User: The target is a DUF6879 domain-containing protein from Micromonosporaceae.

Target sequence: MAEQLTGDDFNKLFRYFTATAFRLEVQPVYEVTDERQSVDEFLAGEPRPVTVFPFYAAWLEQIRSVTAEGRRVERVRILSEPPTDYQRWEMWSGQYNIAAGEEIRYMSRSRAEEIGLPIQDDWWLFDSQRLAIMKFSDRGEPLGGEIVTDPAIVSRHVLWWDLAVRHSTPDAADTRPASAIS

Starting minibinder: MDDREARYEVLAEVYKVFQENRGDGENIAEKIRKLLKKARKVLPDEDFEDVVRAIAYLLGDPDLYARILKI

Backbone model:
Amino acid sequence: MAEQLTGDDFNKLFRYFTATAFRLEVQPVYEVTDERQSVDEFLAGEPRPVTVFPFYAAWLEQIRSVTAEGRRVERVRILSEPPTDYQRWEMWSGQYNIAAGEEIRYMSRSRAEEIGLPIQDDWWLFDSQRLAIMKFSDRGEPLGGEIVTDPAIVSRHVLWWDLAVRHSTPDAADTRPASAIS
Amino acid sequence: MDDREARYEVLAEVYKVFQENRGDGENIAEKIRKLLKKARKVLPDEDFEDVVRAIAYLLGDPDLYARILKI
């Protein structure tokens, strides 16, 4: 999922987690209105830095704040084969997230299936104790979510996070796609 | 799942111990150590290692983690 600062419940989770925020991203595309112009500029070969867009800038400022306090924000992104146009934009724009203090890793969808990592739902796992499970339409539209603290469910997602990290590849400058043209 | 479900059950018990005994590190360490001693006897090595790594995420306390692992 792209950087979303909407949704009061999710904004509160990012305000109040104390140590770690871990995200699994599984959708091939996310329909986020605030990202559309940046995606279009990227595909046209003339992307501006994402910092010029207020939505993205606000997210990056929040990340800089929490990571300066020693809190960790990390993502594993499941990639289509080949990556979709949206995913190519995410791989390019992710440099700004990393510069703000996020860690980002990638895994192919086929690799996730091979290792038995469930990839049906997106989620955030906060402090390894609070889970936000997120639903999306086939078009990548957010359909809502649920906060879960049940030990049986949360502990499974901790195991899945460990699996995802161990079988993914960290983002690196030499593997990022250039813009489409320039 | 059959064989791999046992690791989930062990870890769920570890999380319950942690939640039920928050603030009492000695009691947490003792109870988790007992669970791990039992689990080591029945889980395949790789599943036991999965449980141990997951405990590190839960605790966030390297000293407590090291004390637990001295089983």

Every structure and binding outcome here comes from prediction, not measurement.

Would Tyr8Trp/Ala54Met in the binder help or hurt the interaction with the target?

Reply: Hurt, and badly, the predictions say. In the starting design, Tyr8 on helix 1 lies against the target's Arg156 and Leu159 and hydrogen-bonds to Trp160, while the binder's Ala54 meets Leu159 from helix 3. The variant has no reliable placement on the target. Larger side chains may crowd this patch, but neither replacement can be blamed alone. The starting design remains the parent, the design on which the next step builds.

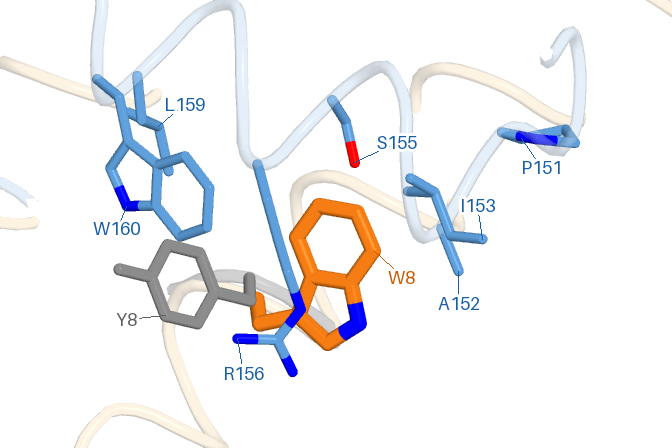
Tyr8Trp laid onto the parent's pose, with the old side chain gray, the new one orange, and target residues including Arg156, Leu159 and Trp160 blue. Throughout, dashed lines are the polar contacts of just the one model drawn; some don't hold up in repeat predictions, and the text doesn't count them.

User: Is binding to the target diminished in the Phe18Tyr variant?

Reply: No, predicted binding is about the same. Phe18 only grazes the target's Gln129, and tyrosine finds no lasting contact, although the binder's Lys16 now meets target Pro151. The replacement is not kept.

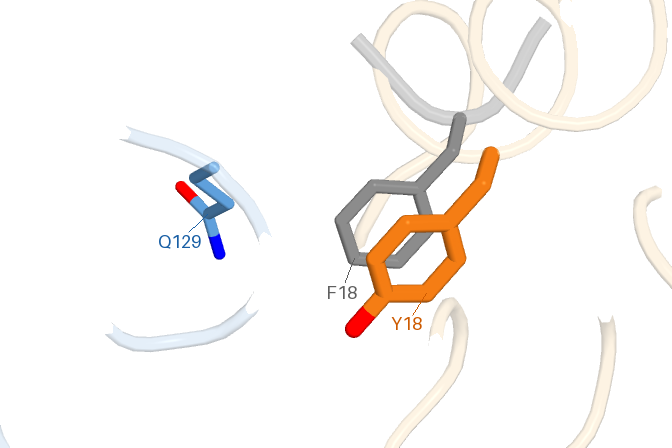
Phe18Tyr beside target Gln129.

User: Does Tyr15Gln/Phe18Tyr make this binder stickier?

Reply: Yes, it is predicted to be stickier. On helix 1, Tyr15 hydrogen-bonds to the target's Ser128 backbone and rests against Pro151, Val154, Ser155 and Val158. Glutamine keeps the Ser128 and Pro151 contacts and adds a hydrogen bond to Gln129, against which the binder's Tyr18 now settles. Binder Tyr57 loses contact with Val158.

Since Phe18Tyr alone changes little, the glutamine's amide probably matters, either by itself or together with Tyr18. This variant becomes the parent.

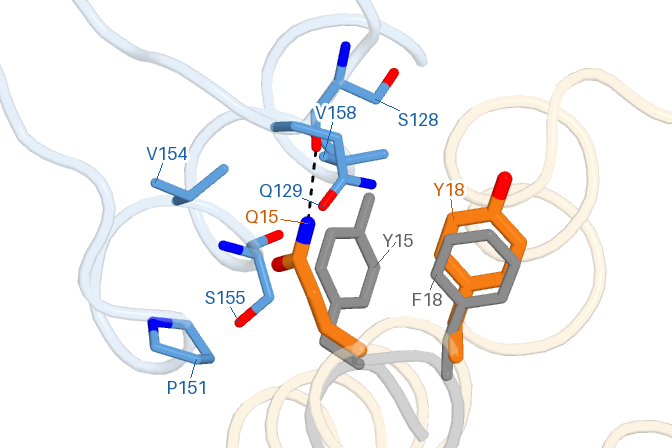
Tyr15Gln/Phe18Tyr with target Ser128, Gln129, Pro151 and their neighbours.

User: Judge the Tyr8Met variant: does binding drop?

Reply: Yes, predicted binding drops steeply. Methionine still touches target Arg156 but gives up Leu159 and Trp160, including the hydrogen bond. The binder's Glu5 also loses its salt bridge to Arg156, and new packing elsewhere, on target Ser155 and Val158, does not compensate. The site seems to need tyrosine's ring and hydroxyl, so Tyr8 stays.

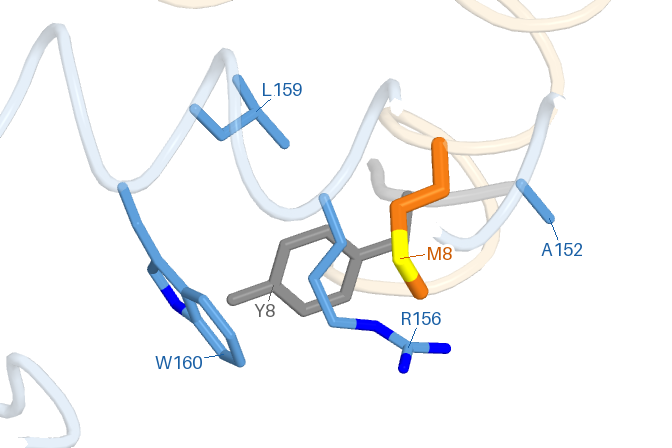
Tyr8Met near target Arg156, Leu159 and Trp160.

User: Would Leu69Ile help or hurt?

Reply: Neither, really, in the prediction. This helix 4 position has no persistent target contact with either side chain, and the parent is unchanged.

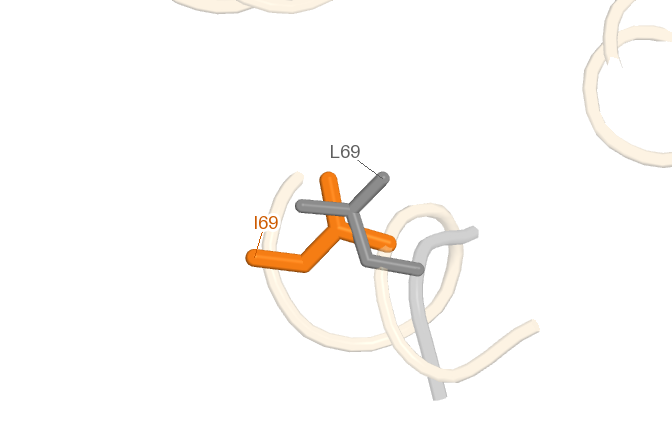
Leu69Ile, with no target residue close enough to draw.

User: Is binding diminished with Ala12Lys?

Reply: Yes, computed binding is greatly diminished. Ala12 on helix 1 brushes the target's Pro151, Ala152 and Ser155. Lysine lies against Pro151, but binder Tyr8 loses its hydrogen bond to target Trp160, and binder Gln15 and Tyr18 lose their hold on target Gln129. A long side chain plausibly wedges the helix away. The parent keeps alanine.

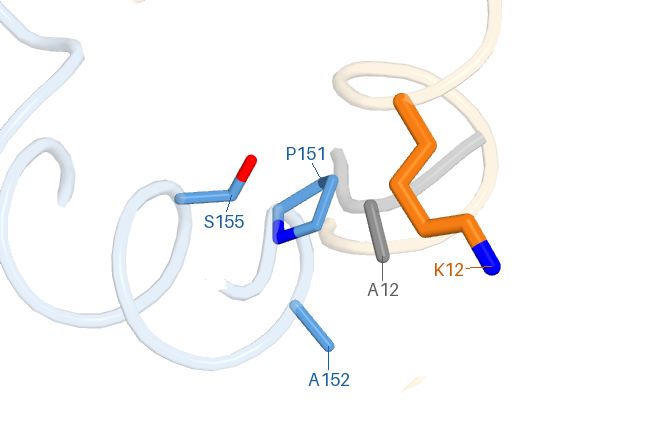
Ala12Lys facing target Pro151, Ala152 and Ser155.

User: Does Gln15Ser make the binder stickier?

Reply: No, less sticky, as modelled. Serine loses the hydrogen bonds to target Ser128 and Gln129, only skimming Gln129 and Pro151, and binder Tyr18 comes off Gln129 too. Serine is polar but apparently too short to reach, so Gln15 stays.

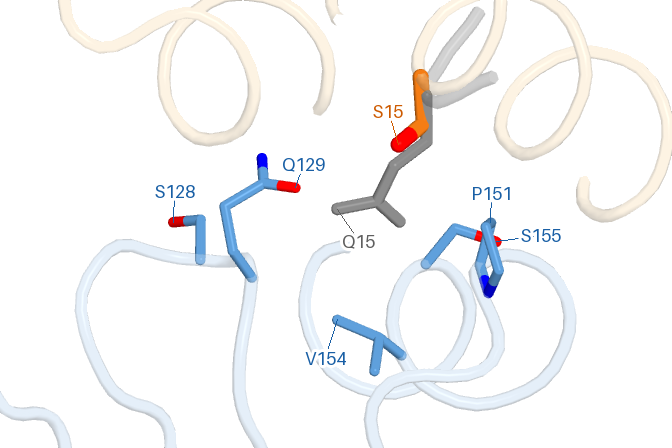
Gln15Ser near target Ser128, Gln129 and Pro151.

User: Judge Leu58Ile: does binding drop?

Reply: No, it climbs in the prediction. Leu58 on helix 3 makes only glancing contact with the target's Asp127, Ser128, Gln129 and Val158. Isoleucine sits against Val158, as binder Tyr57 does once more, while binder Ala54 leaves target Leu159. Branching nearer the backbone may fit this hydrophobic spot better. Ile58 joins the parent.

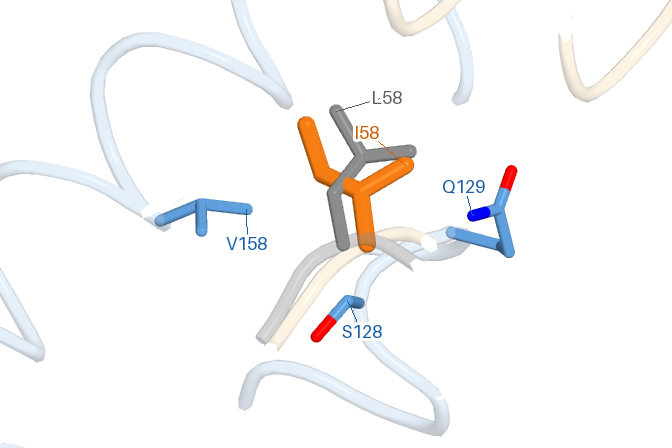
Leu58Ile with target Ser128, Gln129 and Val158.

User: Would Tyr57Arg help or hurt the interaction?

Reply: It is predicted to hurt severely. Tyr57 on helix 3 nestles against the target's Phe22, Val158, Trp161 and Asp162. Arginine retains most of this, along with a backbone hydrogen bond to target Ser128, and adds a salt bridge to Asp162, but loses Phe22. That suggests a charge pair cannot substitute for an aromatic ring in this largely hydrophobic site. Tyr57 stays.

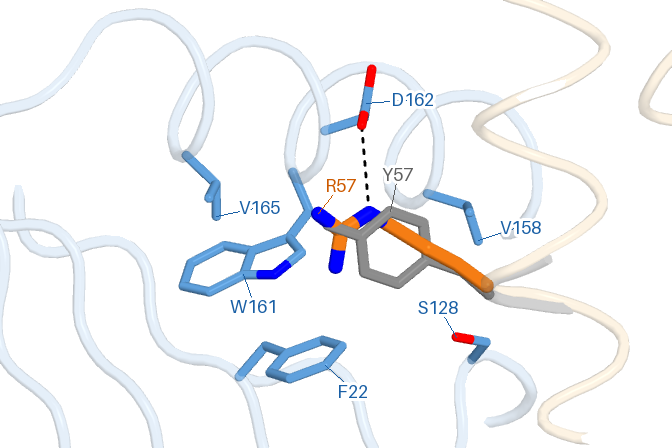
Tyr57Arg among target residues including Phe22, Val158, Trp161 and Asp162.

User: Is binding diminished in the Ala56Gly variant?

Reply: No, it is expected to be undiminished. Although this position adjoins Tyr57 on helix 3, neither alanine nor glycine engages the target there. The replacement is not carried forward.

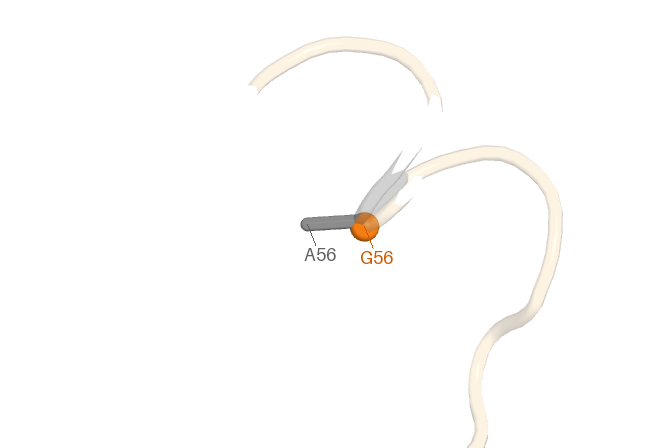
Ala56Gly, with no target residue within drawing range.

User: Does Tyr8Gln/Leu11Thr make the binder stickier?

Reply: No, far less sticky, by prediction. In the parent, both helix 1 residues cover target Leu159, and Tyr8 also holds the target's Arg156 and Trp160. No dependable bound arrangement emerges for the variant. Smaller polar side chains probably strip away hydrophobic packing, though this step cannot separate their effects. The parent stands.

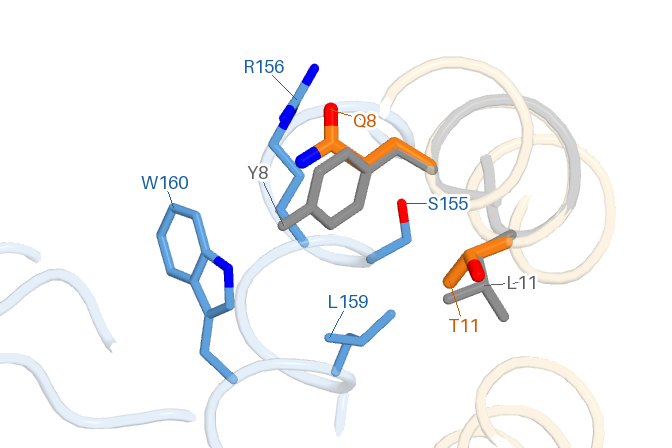
Tyr8Gln/Leu11Thr laid onto the parent's pose, near target Ser155, Arg156, Leu159 and Trp160.

User: Judge the Ala12Gly variant: does binding drop?

Reply: No, modelled binding climbs. In the current parent, Ala12 touches target Ala152 and makes a backbone hydrogen bond to target Ser155. Glycine keeps that bond and sheds the Ala152 contact, so no new contact explains the gain. Taken with the lysine result, it suggests that space is tight here. Gly12 is carried forward.

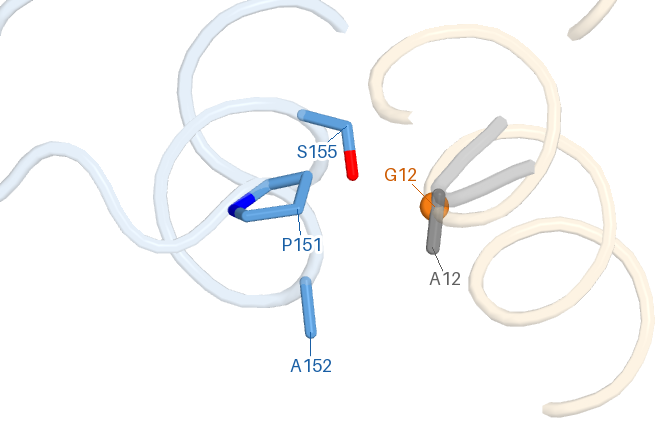
Ala12Gly opposite target Pro151, Ala152 and Ser155.

User: Would Asn21His help or hurt?

Reply: Neither, going by the prediction. Asparagine and histidine both lack a stable target contact at this helix 1 position, and the parent keeps Asn21.

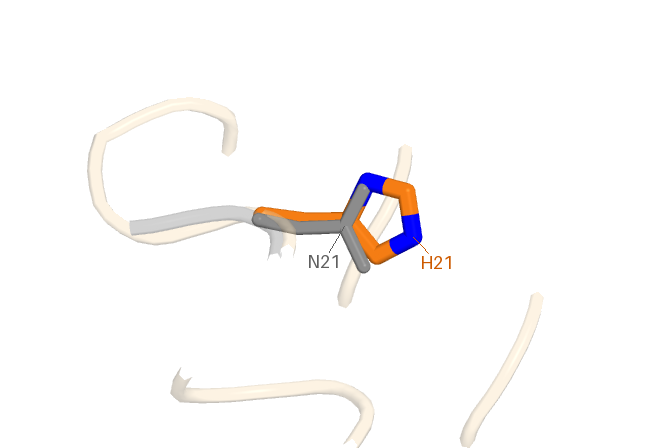
Asn21His, with no target residue near enough to show.

User: Is binding diminished with Ile71Asp?

Reply: No, computed binding is essentially unchanged. The binder's last residue has no regular partner on the target, whether hydrophobic or charged. Ile71 stays.

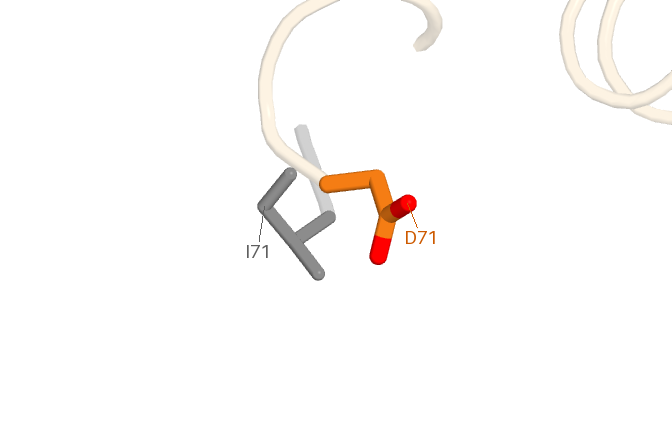
Ile71Asp, with no target residue close enough to appear.

User: Does Tyr8Glu/Arg53Asp make the binder stickier?

Reply: No, it is predicted to be much less sticky. The parent's Tyr8 holds target Arg156, Leu159 and Trp160. Its Arg53, on helix 3, lies against target Asp162 and Arg166, forming a salt bridge with the former. The variant cannot be placed with confidence.

Acidic residues might seem suited to the target's arginines, but glutamate removes the ring, and aspartate could repel Asp162. Either may contribute, and neither is kept.

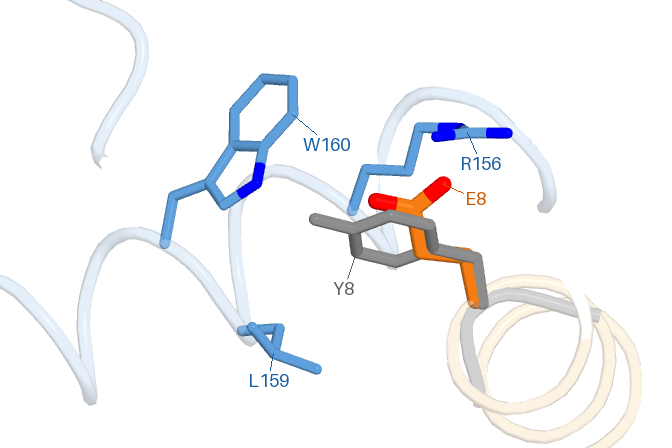
Tyr8Glu laid onto the parent's pose, beside target Arg156, Leu159 and Trp160.

User: Which design comes out best overall?

Reply: The one carrying Ala12Gly/Tyr15Gln/Phe18Tyr/Leu58Ile. Its predicted binding is far better than the starting design's, and its interface is modelled with confidence.

Final sequence: MDDREARYEVLGEVQKVYQENRGDGENIAEKIRKLLKKARKVLPDEDFEDVVRAIAYILGDPDLYARILKI

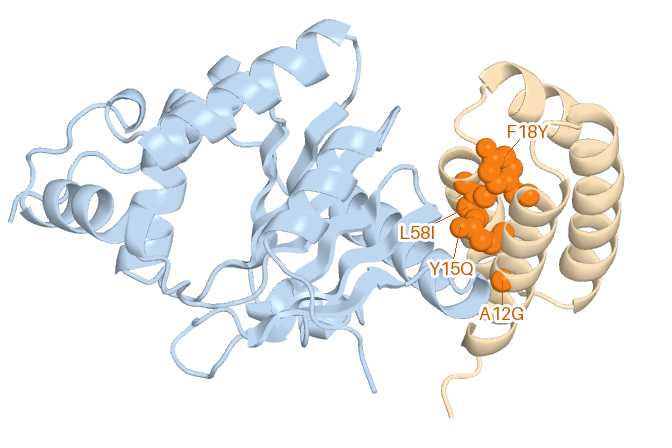
The whole final complex, with the target pale blue, the binder pale orange, and side chains that differ from the start as orange spheres.

User: What does this target want from a binder?

Reply: The predictions favor tyrosine anchors on helices 1 and 3: Tyr8 against the target's Arg156, Leu159 and Trp160, and Tyr57 against its Phe22, Val158 and Trp161. Beside them, binder Leu11 covers target Leu159, and isoleucine at binder position 58 appears to suit target Val158 better than leucine.

They also favor glycine at binder position 12 and a polar side chain long enough to reach target Ser128 and Gln129 from position 15, as glutamine does. In the final model, binder Tyr18, Gln19 and the Ile58 backbone engage Gln129 as well. Binder Glu5, Asp50 and Arg53 form salt bridges with target Arg156, Arg166 and Asp162, respectively, though no step isolates their value.

The predictions argue against replacing either anchor, adding bulk at position 12 or shortening Gln15. Every variant lacking Tyr8 fares far worse, although only Tyr8Met tests that position alone. The replacements tried outside the contact surface, at binder positions 21, 56, 69 and 71, make little predicted difference.